# Side-chain swaps in a minibinder against a DUF1814 protein

The target was a DUF1814-containing protein from Pseudomonadota, possibly a single domain of it.

Target sequence: MAFRDTYRKQVALLVRVLPLIAEESCFALKGGTAINLFVRDMPRLSVAIDLTYAPVAPRAESLAAIDAAMKRIMARIQKAIPDAKINQAGSEGAITRLIVRQGGVQTKIEVTPVLRGCV

The site combined a helical stretch, running from F3, R4, Y7 and R8 into the nonpolar V11, A12, V15, L18, P19 and A22, with a region of loop, helix and strand between L29 and L45.

Starting binder, 87 residues: QKEYEKAFYKIFFKFFSLGLIEVLIDVILFFLDFQQNGIEDFEKVKKDYEYNKGLIEKEASEENREELLKELEELYEAMVKYRDENQ

Predicted structure:
């Protein structure tokens, strides 16, 4: 076997979470850097899913939409993976980060608000 | 973005859309291991490539097998190129 079991569990969590994120069309998953994979301390691999908020909208509207989408993602994860523990973090009143932990591994979901066209 | 990274994401979304989840896990591990140690231990990269090739030959449907093998080969060739440029 060329791979360690800890890395396999980490990657499996990523693959289980991605479809639940993909239901939110406001986040860019294809054609961009939808997944940012990091290697950290052994035995844990820190895997990050980097999302970009795709719509062009005023800052307050964008942050509210991000917050709502992240809450929907969190609810879907809790329903689909009942034993997962989710920590949330944010800025300016919006959830911009989720840390999903299950079975001794975790993955991080982060949203970068892109305010293209805003001056 | 590095050429081998572009090749990886192409495979990632293809395997994901086809529902080849267990093979996708091993392809992701292949990519991650290359990112960490691939230049220093390229013999392991070769072994991992052959392992993943075998998984696709076994698990992919007849209609998808040839394309998936070609995409894995393109990823591997991009890894070889990256190694040669960074030795």
């Amino acid at each position: 076997m060329a791979f360690r079991d800890t890395y396999r569990k980490q990657v499996a969590l990523l693959v289980r979470v991605l479809p639940l994120i993909a239901e939110e069309s406001c986040f860019a998953l294809k054609g961009g850097t939808a997944i940012n994979l990091f290697v950290r301390d052994m035995p844990r691999l820190s895997v990050a899913i980097d999302l970009t908020y795709a719509p062009v909208a005023p800052r307050a509207e964008s942050l509210a939409a991000i917050d709502a989408a992240m809450k929907r993602i969190m609810a879907r994860i809790q329903k689909a993976i009942p034993d997962a523990k989710i920590n949330q973090a944010g800025s300016e009143g919006a959830i911009t980060r989720l840390i999903v932990r299950q079975g001794g591994v975790q993955t991080k979901i982060e949203v970068t608000p892109v305010l293209r066209g805003c001056v | 973005q590095k050429e081998y990274e572009k090749a990886f994401y192409k495979i990632f979304f293809k395997f994901f859309s086809l529902g080849l989840i267990e093979v996708l896990i091993d392809v992701i591990l292949f990519f991650l291991d290359f990112q960490q140690n691939g230049i220093e231990d390229f013999e392991k990269v070769k072994k991992d490539y052959e392992y993943n090739k075998g998984l696709i030959e076994k698990e992919a449907s007849e209609e998808n097998r040839e394309e998936l093998l070609k995409e894995l080969e393109e990823l591997y060739e991009a890894m070889v190129k990256y190694r040669d440029e960074n030795q």

Binder helix 1 set Y9, F12, F13 and F16 against the target, while helix 2 lay along target Y7 to V15 and reached L37 and V39. All structures and binding outcomes here came from computational prediction, and none was measured. Each round started from the running best, and its swaps were carried forward only where stated.

## Round 1: F8→D

The F8→D variant was predicted to bind more weakly than the running best. Binder F8, in helix 1, had only grazed target L37, yet the aspartate variant could not be placed reliably. A charge may have been unwelcome beside that nonpolar side chain.

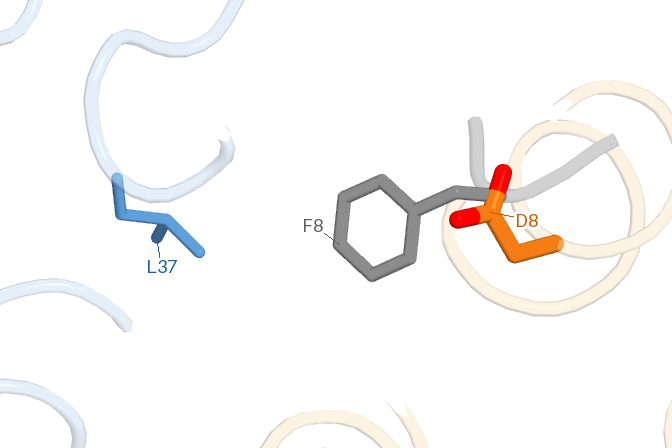
F8→D beside target L37, with the old side chain gray, the new one orange and target residues blue. Dashes in these pictures mark polar contacts in a single prediction; the discussion ignores those that don't recur across predictions.

## Round 2: F12→H

Predicted affinity after F12→H came out lower. Binder F12, in helix 1, had rested against target L18 and I35, and no dependable arrangement emerged with histidine. The smaller, more polar ring probably suited these aliphatic neighbors less well.

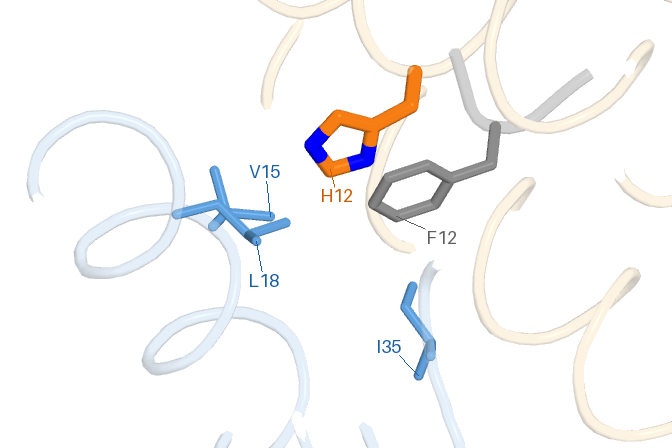
F12→H with target V15, L18 and I35.

## Round 3: F30→I, K44→I and D48→V

According to the prediction, the variant with F30→I, K44→I and D48→V bound worse than the running best. Binder F30 in helix 2 and K44 and D48 in helix 3 had made no lasting target contact. The variant's placement was uncertain, and the contacts did not explain the decline.

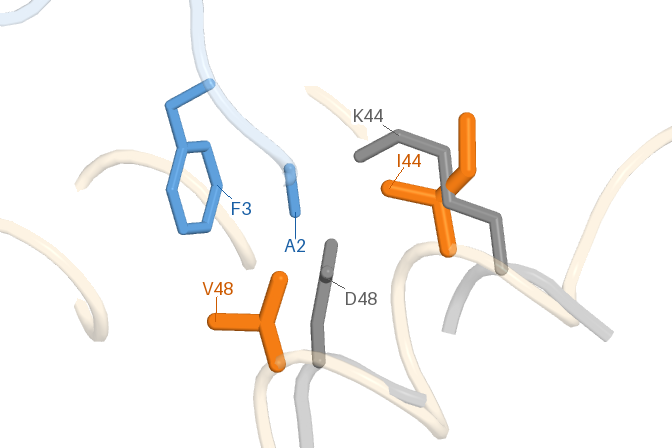
K44→I and D48→V overlaid on the earlier pose, near target A2 and F3.

## Round 4: I21→L

This round examined I21→L, which enhanced modelled binding and was kept. Both side chains met target V15 from helix 2. Elsewhere, binder F16 gained contact with target A22 and binder I25 with target V15, while binder E22 lost its salt bridge to target R8. Leucine's different branching may have let the surrounding nonpolar surfaces settle closer.

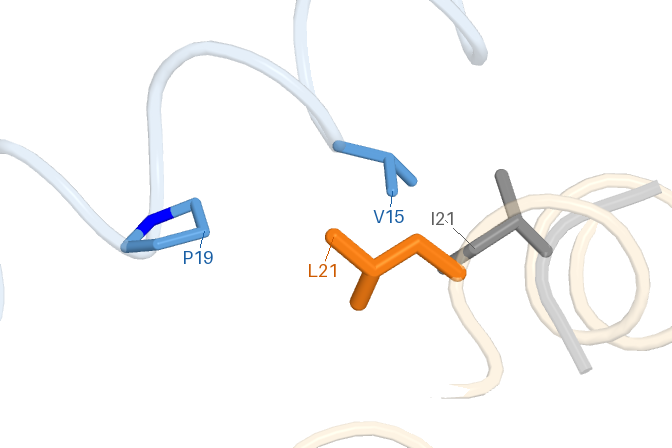
I21→L with target V15 and P19.

## Round 5: L29→Q

The L29→Q variant was expected to bind far more weakly than the running best. Binder L29, in helix 2, had nestled among target R4, Y7, R8 and V11, and glutamine left the complex poorly defined. Arginine stems, a ring and a valine form a largely nonpolar surface, probably a poor home for an amide.

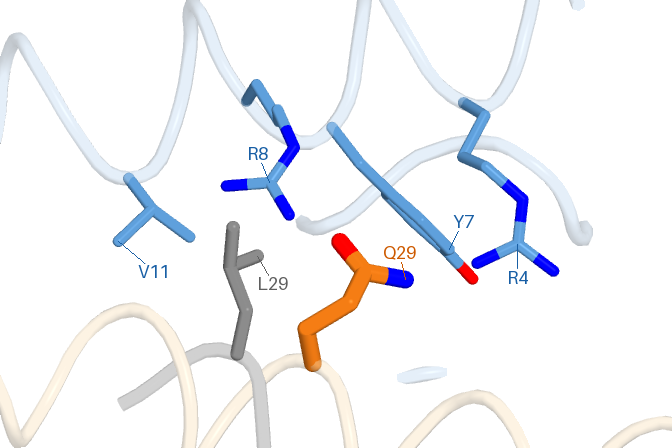
L29→Q among target R4, Y7, R8 and V11.

## Round 6: D33→N

Computed affinity following D33→N turned out higher, and the swap was carried forward. Binder D33, in helix 2, had formed a salt bridge with target R4, whereas asparagine found no regular partner. Binder Q36 also lost its hydrogen bond to target Y7. However, binder K44 no longer sat near target R4, and relief of that repulsion may have outweighed the losses.

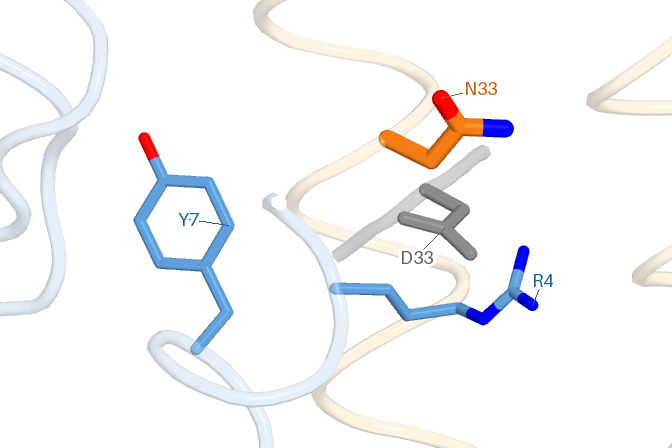
D33→N with target R4 and Y7.

## Round 7: I25→Y, L29→F and Q36→M

With I25→Y, L29→F and Q36→M, the design was predicted to bind far worse. In helix 2, binder I25 had covered target R8, V11, A12 and V15, binder L29 had met target Y7 and R8, and binder Q36 had brushed target V39 and M42. No convincing complex remained. The rings may have crowded the target helix, though no single swap could be blamed.

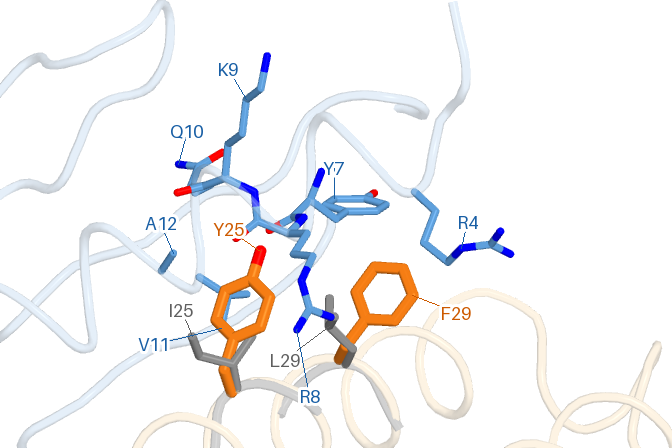
I25→Y and L29→F overlaid on the earlier pose, with target R4, Y7, R8, V11 and A12.

## Round 8: Q35→A

Next came Q35→A, which diminished predicted binding. Binder Q35, in helix 2, had skimmed target F38, while alanine held no persistent contact. Binder K44 again lay close to target R4, so renewed repulsion between the positive charges may have contributed.

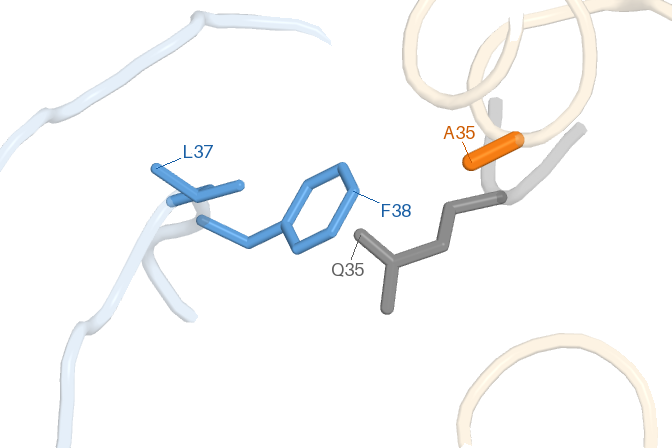
Q35→A near target L37 and F38.

## Round 9: Y9→W, F13→Y and L32→Y

The variant with Y9→W, F13→Y and L32→Y showed far weaker modelled binding. In helix 1, binder W9 met target I35 and L37, giving up tyrosine's contact with G32 and hydrogen bond to the I35 backbone. Binder Y13 retained target G31 but lost L29 and K30. In helix 2, binder Y32 kept target L45 and traded L37 for Y7 and V39. The added bulk may have spoiled the fit, but the effects were not separated.

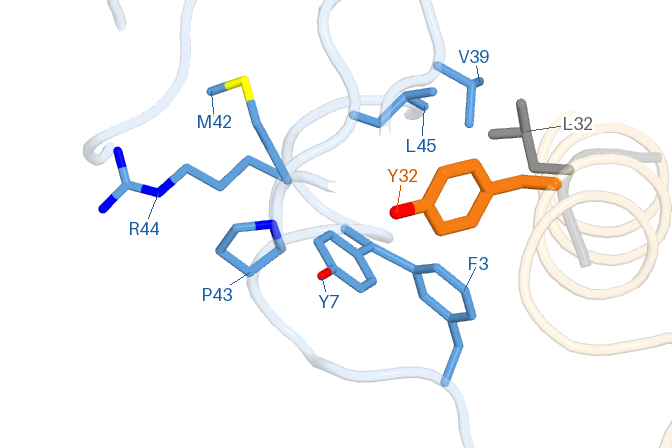
L32→Y with target F3, Y7, V39 and M42 through L45.

## Round 10: L24→Y

Predicted affinity after L24→Y was much lower. Binder L24, in helix 2, had leaned on target V15, and the tyrosine variant had no well-defined placement. A long, hydroxyl-tipped ring probably fitted badly into the leucine's space.

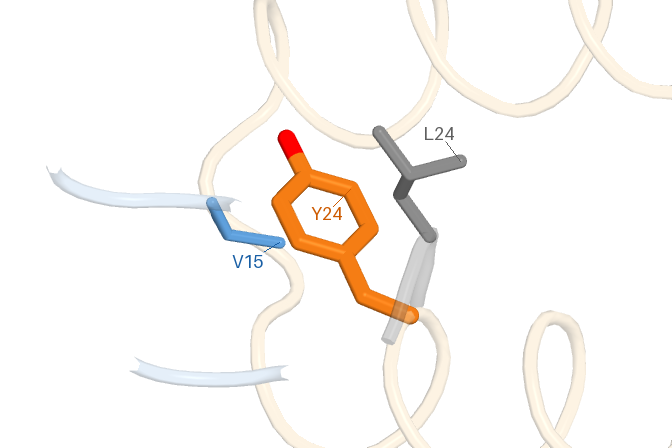
L24→Y beside target V15.

## Round 11: I25→E

By the prediction, the I25→E variant bound worse than the running best. From helix 2, glutamate still touched target V11, A12 and V15, but lost isoleucine's contact with target R8 and formed no salt bridge to it. The likely cost was an unpaired charge against a hydrophobic patch.

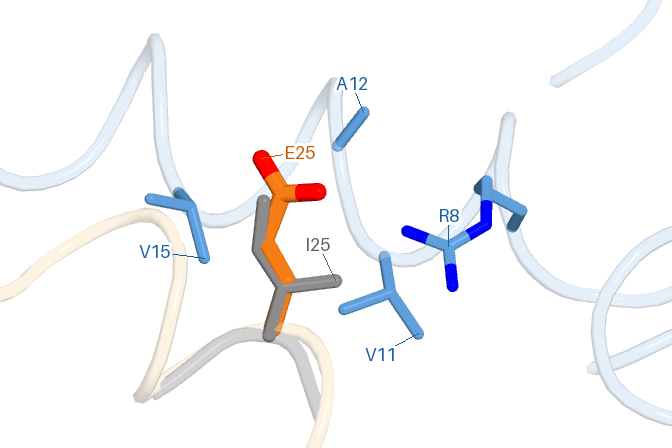
I25→E with target R8, V11, A12 and V15.

## Round 12: Y9→S, D26→E and Q36→W

This round combined Y9→S, D26→E and Q36→W. Computed binding improved, and all three were kept.

In helix 1, binder Y9 had touched target G32 and hydrogen-bonded to the I35 backbone. Serine instead bonded to target T33 and the A34 backbone. Binder E5 gained contact with target I35, and binder F12 with target A34 and L37, suggesting that the smaller residue allowed a closer approach.

In helix 2, binder E26 kept aspartate's salt bridge to target R8 and added one to R4, plausibly through its longer reach. Where glutamine had only brushed target V39 and M42, binder W36 spread across target F3, Y7, R40 and L45. Any of these changes could have helped, and this round did not separate them.

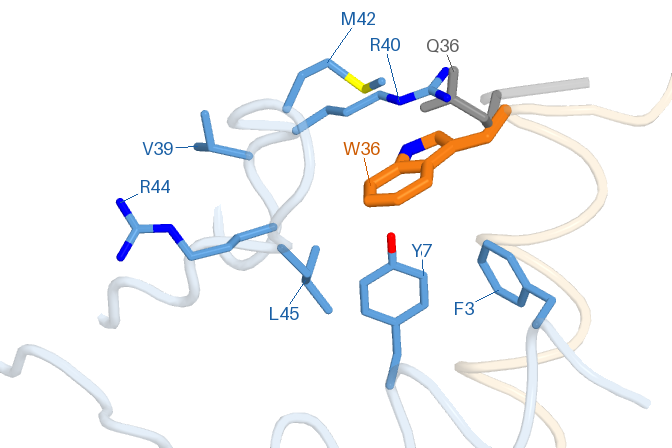
Q36→W among target F3, Y7, V39, R40, M42, R44 and L45.

## Round 13: L29→S, N37→K and N52→F

The variant carrying L29→S, N37→K and N52→F was expected to bind far more weakly. Binder L29 had sat against target R4, Y7, R8 and V11. Binder N37, also in helix 2, had lightly touched target F3 and R40, and binder N52 in helix 3 had grazed target R4. The variant could not be positioned reliably. Losing the leucine was a plausible cause given round 5, though the other swaps may have mattered.

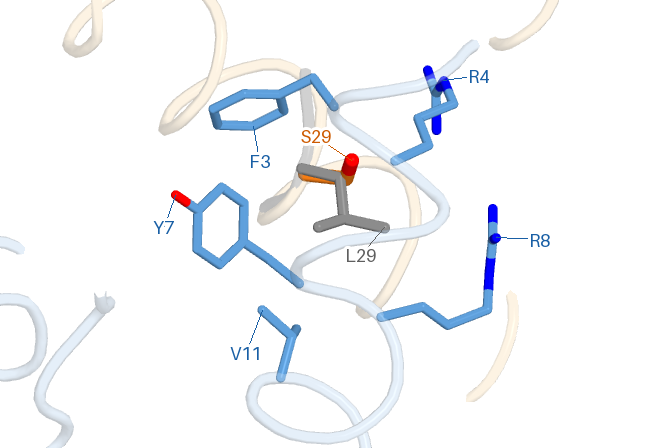
L29→S overlaid on the earlier pose, with target F3, R4, Y7, R8 and V11.

## Round 14: W36→Y

Modelled affinity following W36→Y turned out lower. Tryptophan's contacts with target F3, Y7, R40 and L45 gave way to a faint touch on P43, and binder F13 lost target A34. This single swap supported a role for binder W36, whose broad indole apparently spanned a surface that tyrosine could not.

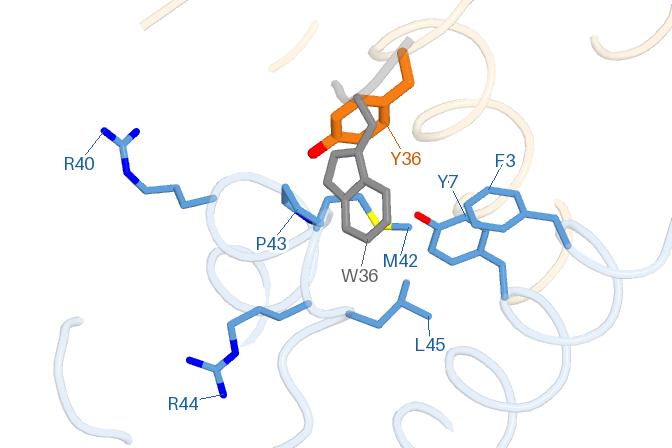
W36→Y with target F3, Y7, R40, P43 and L45.

## Round 15: Q1→M

According to the prediction, the Q1→M variant bound far worse. In the binder's N-terminal loop, glutamine had skimmed target T33 and I35, and methionine skimmed only I35. The binder shifted, and its S9 lost the hydrogen bonds to target T33 and A34. Binder F12 lost target L18 and gained F38, while binder L21 gained target P19. The lost bonds may have caused the decline, but the terminal contacts did not explain the shift.

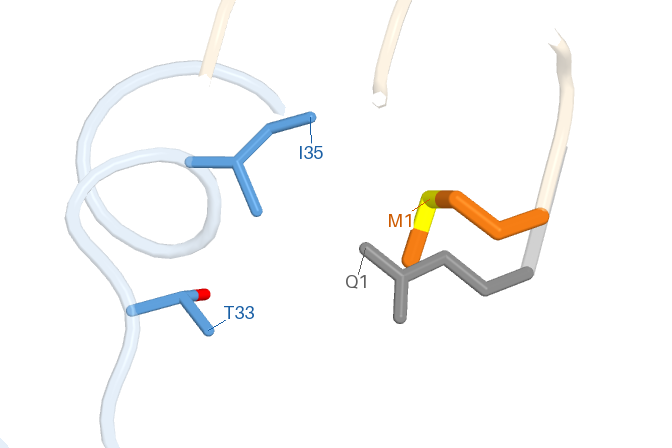
Q1→M near target T33 and I35.

## Round 16: L21→I

Here L21→I was examined, and it reduced predicted binding. Either residue contacted target V15, but binder F13 lost its contact with target A34. The result agreed with round 4 and suggested that side-chain shape here influenced how the neighboring helix sat.

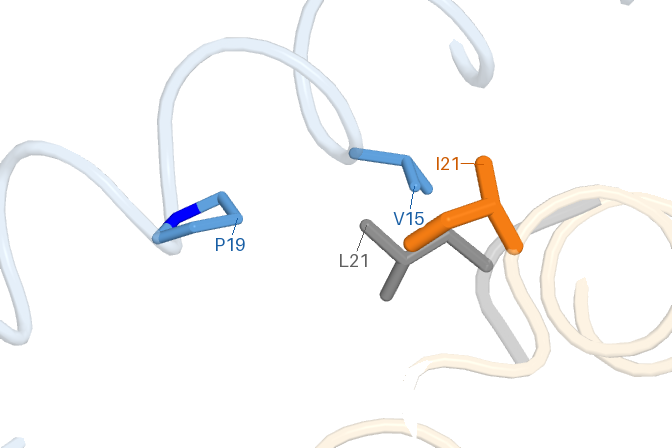
L21→I with target V15 and P19.

## Round 17: E26→G, D48→V and Y51→F

The variant with E26→G, D48→V and Y51→F showed much weaker computed binding. Binder E26 had paired with target R4 and R8. From helix 3, binder D48 and Y51 had pressed against target R4, the aspartate also forming a salt bridge. No trustworthy arrangement emerged. Removing the acids probably left the arginines without partners, and glycine may have loosened helix 2, but individual contributions stayed unresolved.

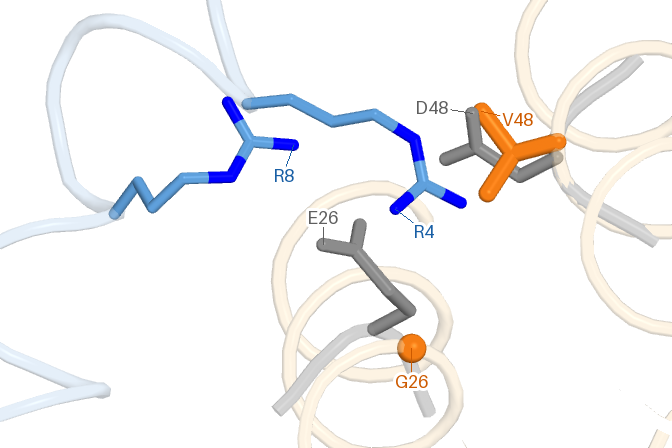
E26→G and D48→V overlaid on the earlier pose, with target R4 and R8.

## Round 18: F12→Q

Predicted affinity after F12→Q fell sharply. Binder F12 had lain against target L18, A34 and L37, and glutamine left the binder's position uncertain. As with histidine in round 2, a more polar side chain seemed unable to replace phenylalanine on this hydrophobic patch.

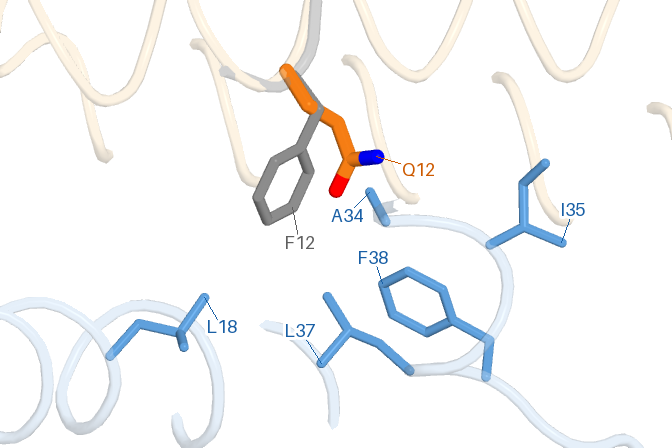
F12→Q overlaid on the earlier pose, with target L18, A34, I35, L37 and F38.

## Round 19: F8→R

The F8→R variant was modelled as binding far worse than the running best. Binder F8 had rested on target A34 and F38, whereas arginine met V39. Binder E5 lost target I35, and binder S9 lost its hydrogen bonds to target T33 and A34. Together with round 1, this suggested that the position tolerated charge of either sign poorly.

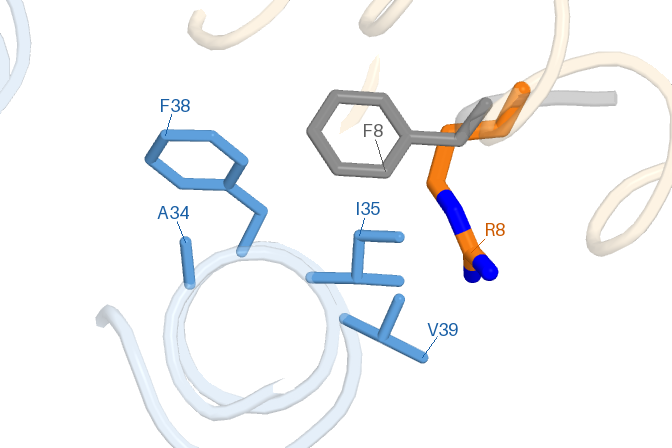
F8→R with target A34, I35, F38 and V39.

## The overall best design

The design from round 12 was the overall best, carrying Y9→S, I21→L, D26→E, D33→N and Q36→W. It was predicted to bind far better than the starting binder, with a confidently modelled interface.

Final sequence: QKEYEKAFSKIFFKFFSLGLLEVLIEVILFFLNFQWNGIEDFEKVKKDYEYNKGLIEKEASEENREELLKELEELYEAMVKYRDENQ

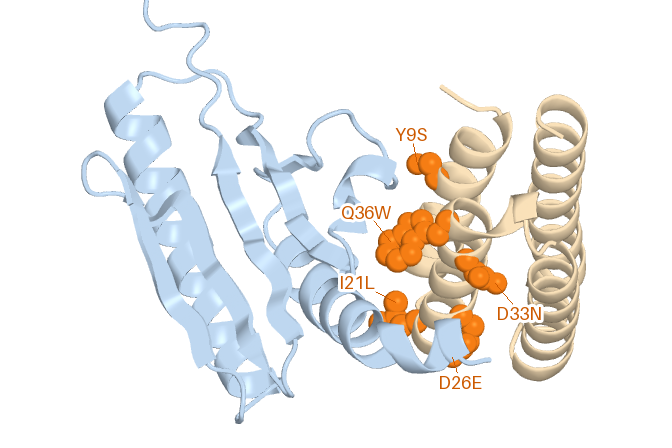
The whole final complex, with the target pale blue, the binder pale orange and side chains that differ from the start as orange spheres.

## What this target wants from a binder

The predictions favored a hydrophobic center. On binder helix 1, that meant phenylalanines at 8 and 12 against target L18, A34, L37 and F38, supported by binder F13 and F16, which were not tested singly. On helix 2, it meant leucines at 21, 24 and 29 and isoleucine at 25, following the target from R4 to V15, with tryptophan at 36 covering target F3, Y7, R40 and L45.

Around that center, the favored design used binder S9 to hydrogen-bond with the target's T33–A34 loop, and the acidic binder E26 and D48 to meet the basic patch of target R4 and R8. These positions changed only in combined swaps, so the evidence for each was less direct. At binder 33, neutral asparagine was preferred even at the cost of a salt bridge.

The predictions disfavored charged or more polar replacements at binder 8, 12, 25 and 29, tyrosine at 24 or 36, and isoleucine at 21. They also hinted against leaving binder K44 near target R4. Light contact did not make a position safe to change, as the swaps at binder Q1 and Q35 showed.